Redesigning a minibinder for a cupin domain protein

The starting design is a helical minibinder of 79 residues that lays its first two helices across the beta strands of a cupin domain-containing protein from Actinomycetes. Every structure and outcome here is a computed prediction, with no experiment behind it.

Target sequence: MSDENTGSTGEIQLDNGVFRVTRWTIQPNGVIPMHKHEYEYVVIPMVTDAMHVRNSDGTSIVADLEAGVSYTRAAGSEHEVSNPDGTDDIVFVEVERL

Starting binder: MSKEAEKRFDEFMENAGEILAEMFGESDEYLKELLKIVMRLAMETMGFKELKLSEKEIDAKADALVKKLKAKLAAKKKQ

Binder residues L20, F24, L34 and V38 cover a hydrophobic patch formed by the target's F19, V42, I44 and V95. Around it, binder M23 hydrogen-bonds through its backbone to target R97, and binder E44 forms a salt bridge with target R23. Each variant is built on and compared with the template, the best design so far.

The first variant combines E44W, at that salt bridge on helix 2, with M46W, at a loop methionine that touches the target's own M46. The modelled interaction gets weaker. W46 reaches target A67, but W44 finds no steady partner. Losing the charge pair may contribute, though either change could be responsible.

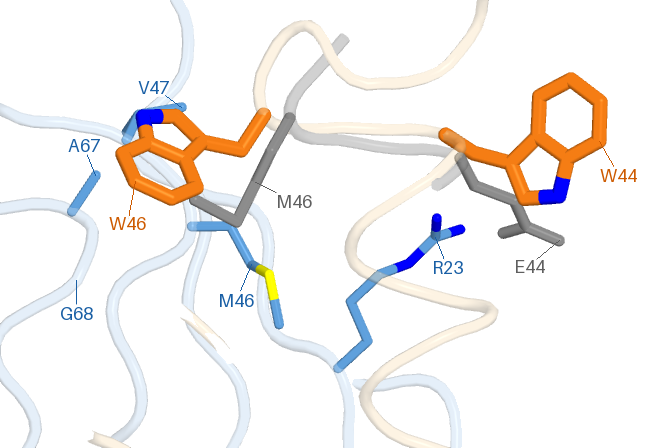
E44W and M46W near target R23, M46 and A67, with old side chains in gray, new ones in orange and target residues in blue. Here and below, any dashes link polar atoms that lie close in one sampled model; the text follows the consensus of the predictions, so the two can differ.

M1S alters the binder's free N-terminus, while F12H replaces a helix 1 ring lying against target I44, M46 and G68. Together they strengthen the modelled interaction, and this becomes the template. S1 stays clear of the target, H12 keeps only target G68, and binder M46 picks up target A67. The smaller, more polar ring may suit this loop, but the contacts offer no clear explanation.

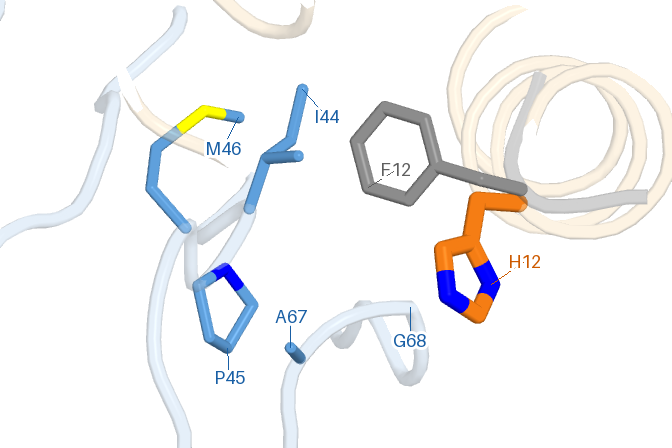
F12H beside target I44, M46 and G68.

L20A and F24L shrink two helix 1 residues, the first resting on target V42, I44 and V95, the second on target F19, V95 and R97. The result is a weaker modelled interaction. A20 only grazes target V42, and L24 retains just target F19, so the shorter side chains probably leave the hydrophobic patch poorly covered.

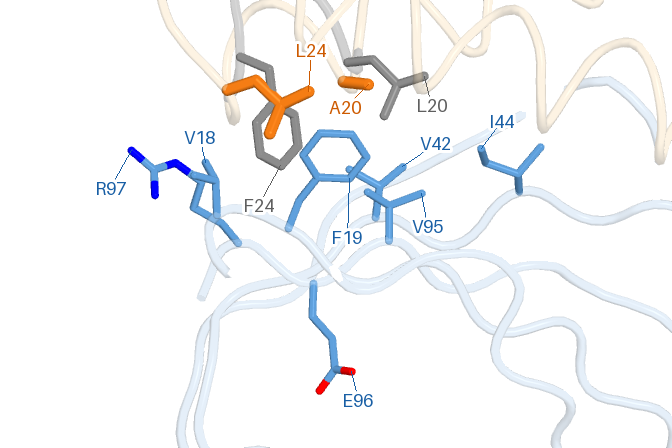
L20A and F24L facing target F19, V42, I44 and V95.

L20H, on its own, swaps that same leucine over target V42, I44 and V95 for histidine. The modelled interaction becomes much weaker. H20 still meets target V42 and I44 but misses V95, and binder A16 and V38 both come away from target I44. A polar ring is likely costly among side chains that offer it no hydrogen bonds.

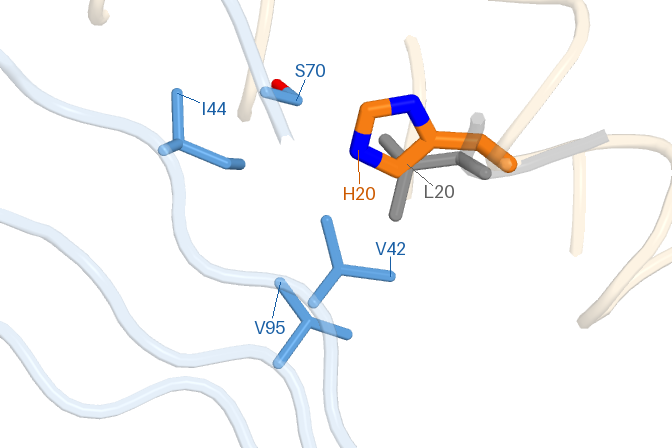
L20H among target V42, I44 and V95.

The next variant pairs M23K with T45F. Binder M23 lies along target E40, Y41, V42, T72 and R97, and binder T45 touches target R23, M46 and V91. The modelled interaction is about unchanged, so the template stays. K23 gives up some packing for a salt bridge with target E40, while F45 keeps the threonine's neighbours and binder E44 loses its bridge to target R23. Gains and losses may cancel.

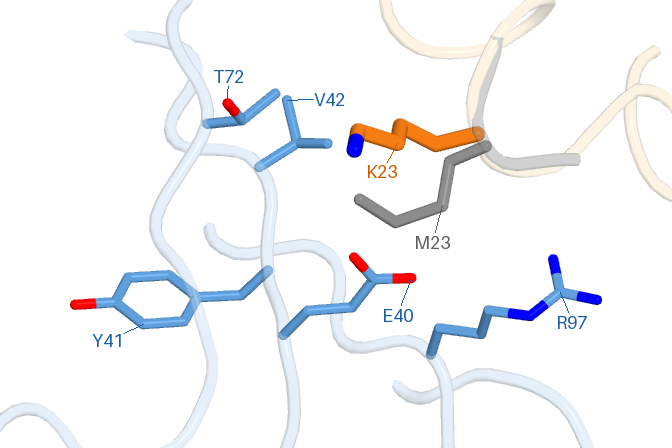
M23K with target E40, V42, T72 and R97.

L41Y and E44Y put tyrosines on helix 2, where the leucine contacts target Q13, R23 and V93 and the glutamate pairs with target R23. This weakens the modelled interaction sharply. Y41 keeps its partners and adds a hydrogen bond to target Q13, while Y44 has no lasting contact. The previous variant lost the same salt bridge without net harm, so a poor fit of the bulky rings may also matter.

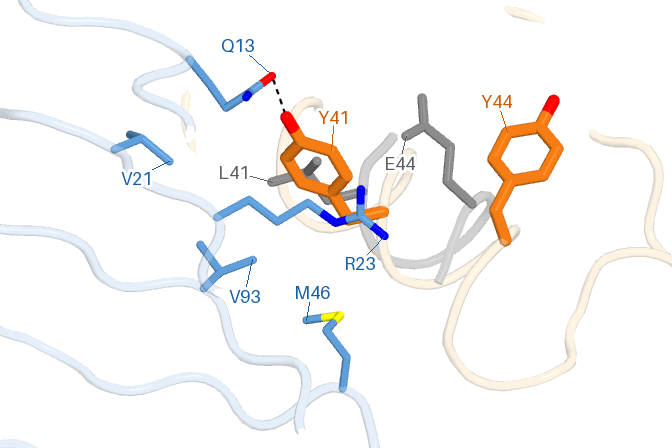
L41Y and E44Y near target Q13, R23 and V93.

Also on helix 2, L34H replaces a leucine against target F19 and V95, and V38I enlarges a valine against target I44. The modelled interaction is far weaker. I38 still touches target I44, but H34 sits by target L14 and F19 and no longer reaches V95. Polarity in the hydrophobic patch is a plausible cause, although the two changes are not tested apart.

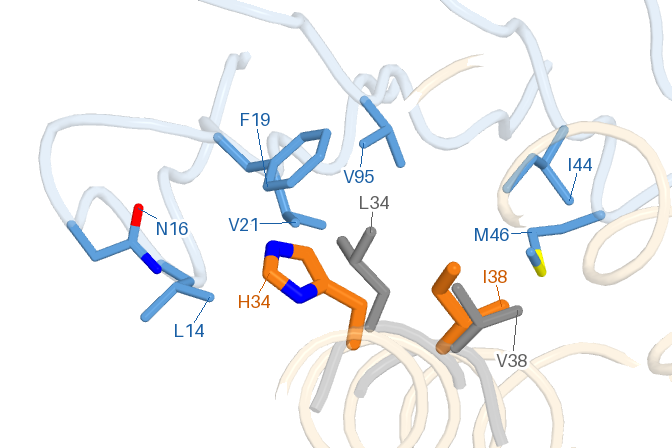
L34H and V38I with target L14, F19, I44 and V95.

I19G removes a helix 1 side chain that leans on target V42 and S70, and E26D shortens a loop residue with no steady contact. The modelled interaction gets stronger, and both changes join the template. D26 forms a salt bridge with target R97. The backbones of binder N15, A16 and G19 now hydrogen-bond to target S70, and A16 also bonds to the backbone of target G68. Glycine may let the helix settle closer, though the new charge pair could matter as much.

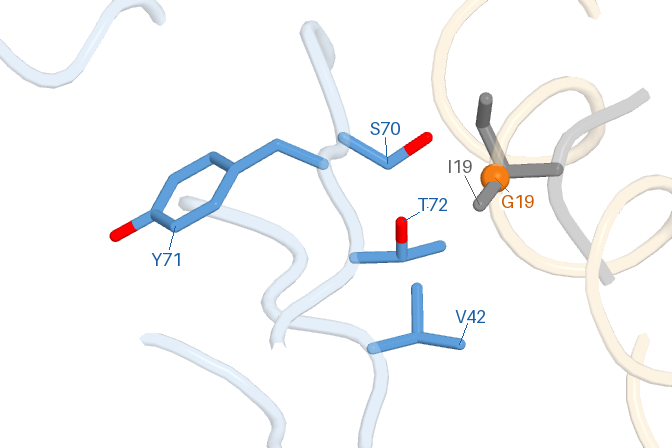
I19G beside target V42, S70 and T72.

L20Q and L34E replace the leucines that between them cover target F19, V42, I44 and V95. The modelled interaction weakens greatly, and the binder can no longer be placed reliably. There are no new contacts to interpret, but burying an amide and a charge on this greasy surface is likely unfavorable.

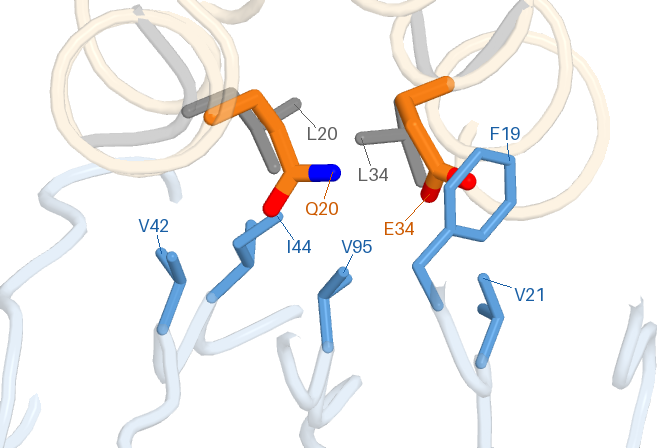
L20Q and L34E laid onto the earlier design's pose, near target F19, V42, I44 and V95.

T45E puts an acid on helix 2, where the template's threonine touches target M46. The modelled interaction holds about level, and the change is not kept. E45 forms a salt bridge with target R23 while binder L41 loses contact with that arginine, perhaps an even trade.

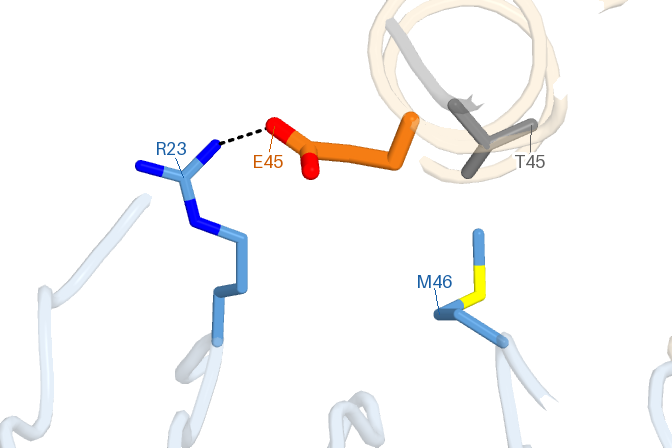
T45E with target R23 and M46.

L20F enlarges the leucine over target V42, I44 and V95, and E44R reverses the charge facing target R23. A much weaker modelled interaction follows. F20 touches target V42 and T72, leaving I44 and V95, and R44 merely brushes target M46. The ring may be too large for the leucine's place, and the two arginines may repel.

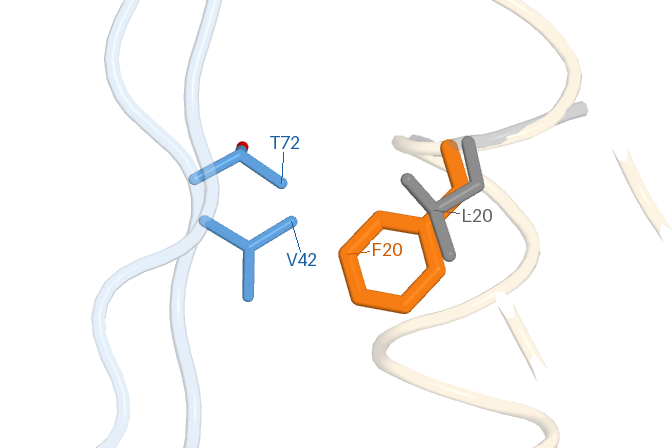
L20F near target V42 and T72, with the old binder laid onto the new pose.

K52G changes a binder loop lysine that has no steady contact with the target. The modelled interaction gets stronger, making this the new template. G52 is also out of contact, but binder H12 shifts from target G68 to A67, hydrogen-bonding to its backbone, and binder N15 moves onto target V69. A more flexible loop might let the helices adjust, though any such effect is indirect.

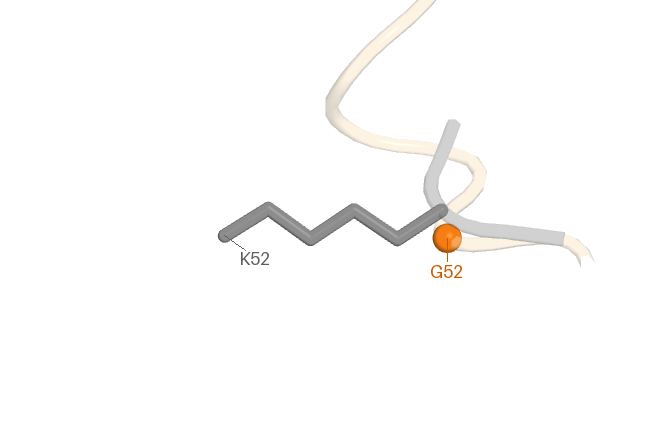
K52G, with no target residue close enough to draw.

A16Y and G19F add rings at two small helix 1 residues whose backbones bond to target S70, with A16 also meeting target I44 and G68. The modelled interaction comes out weaker. Y16 hydrogen-bonds to the backbone of target P45 and G68, and the new phenylalanine spreads over target V42, S70, Y71 and T72. However, the binder's backbone bonds at both positions disappear, as does the hold of H12 on target A67. The rings probably prop the helix away.

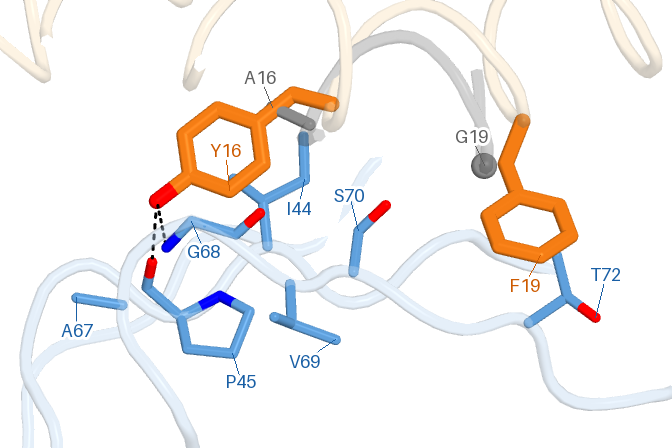
A16Y and G19F along target I44, P45, G68, S70 and T72.

G19H replaces the glycine bonded to target S70, while M46F replaces the binder methionine touching target M46 and A67. The pair weakens the modelled interaction. H19 hydrogen-bonds to target S70 and F46 adds target V47, yet binder H12 and N15 lose target A67 and V69. The added bulk may disturb the seating of helix 1 by more than the new contacts repay.

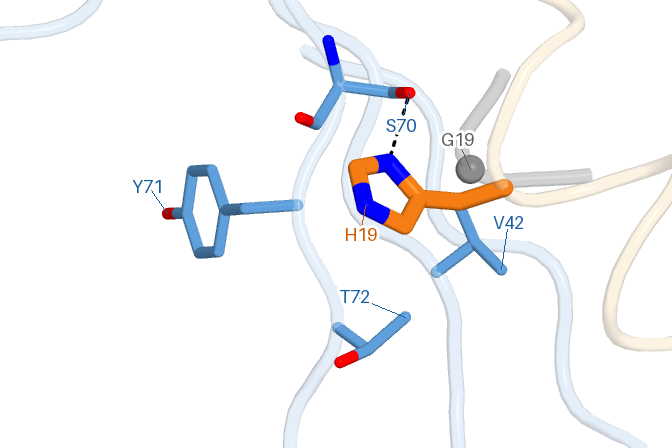
G19H with target V42, S70, Y71 and T72.

M46L alone changes the same binder methionine on target M46 and A67. The modelled interaction gets weaker. L46 makes no steady contact, binder H12 leaves target A67, and binder T45 leaves target V91. Methionine's long, flexible chain seems to fit here in a way that branched leucine cannot.

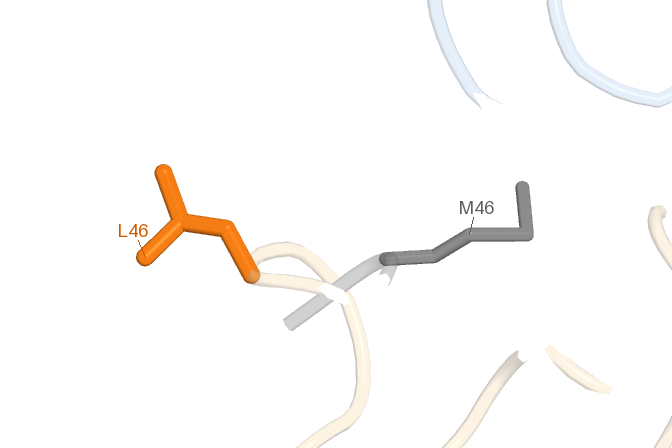
M46L, with the old binder laid onto the new pose and no target residue close enough to draw.

T45I replaces a threonine that in this template hydrogen-bonds to target R23 and touches target M46 and V91. The modelled interaction barely moves, and the template is retained. I45 lies against the same residues without the hydrogen bond, suggesting that the hydroxyl is dispensable.

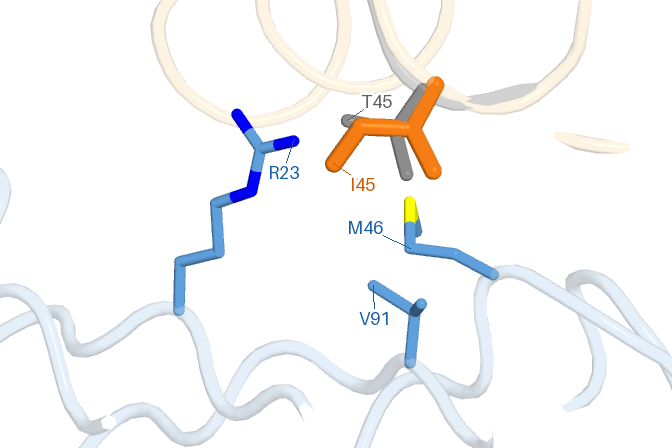
T45I beside target R23, M46 and V91.

M39Q on helix 2 and E57D on helix 3 alter residues with no steady target contact. The modelled interaction stays much the same, and neither is carried forward. The new residues do not engage the target either, which probably explains it.

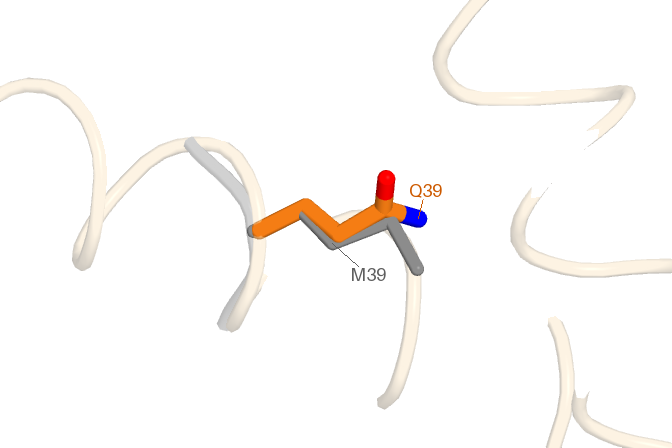
M39Q, with no target residue near enough to show.

A16Q lengthens the alanine tucked against target I44, G68 and S70, and E33L replaces a helix 2 glutamate touching target F19. The modelled interaction gets much weaker. Q16 bonds to the backbone of target P45 and L33 adds target L14, but hydrogen bonds from binder positions 12, 15 and 16 to target A67, S70 and G68, respectively, are lost. Crowding at position 16 would fit the A16Y variant too, though E33L may share the blame.

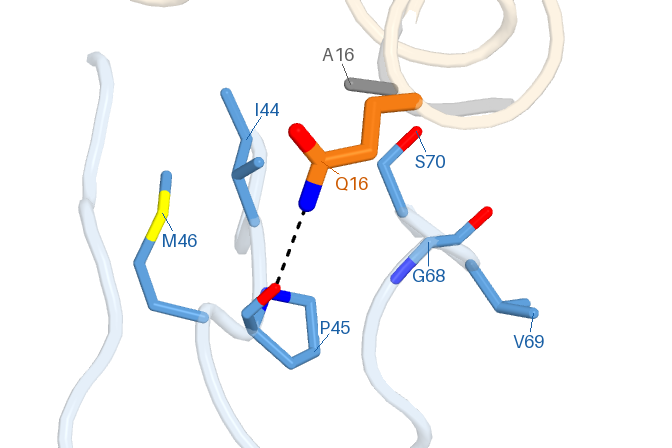
A16Q among target I44, P45, G68 and S70.

The best design is therefore the template carrying M1S, F12H, I19G, E26D and K52G. Its modelled interaction is much stronger than the starting design's, and its interface is predicted with confidence.

Final binder: SSKEAEKRFDEHMENAGEGLAEMFGDSDEYLKELLKIVMRLAMETMGFKELGLSEKEIDAKADALVKKLKAKLAAKKKQ

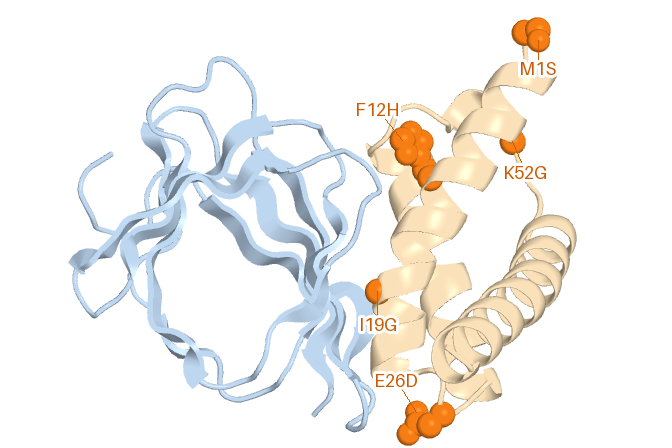
The whole final complex, with the target in pale blue, the binder in pale orange and side chains that differ from the start as orange spheres.

Against this target, the predictions favor a hydrophobic center, with binder L20, F24 and L34 covering target F19, V42, I44 and V95, flanked by binder I37, V38 and L41. Position 20 looks particularly suited to leucine: every variant making it smaller, larger or polar loses ground, although only histidine is tested alone. Polar residues at position 34 also appear best avoided.

Where helix 1 passes target A67 to S70, the predictions favor a close backbone approach, with small residues at binder positions 16 and 19 and histidine at 12. Variants with bulk at 16 or 19 add contacts yet weaken the modelled interaction. In the binder's loops, methionine is preferred at 46 and glycine at 52. At the edges, the favored design sets acidic D26 and E44 against target R97 and R23, though neither acid's contribution is isolated, while position 45 accepts polar, charged or hydrophobic side chains with little predicted difference.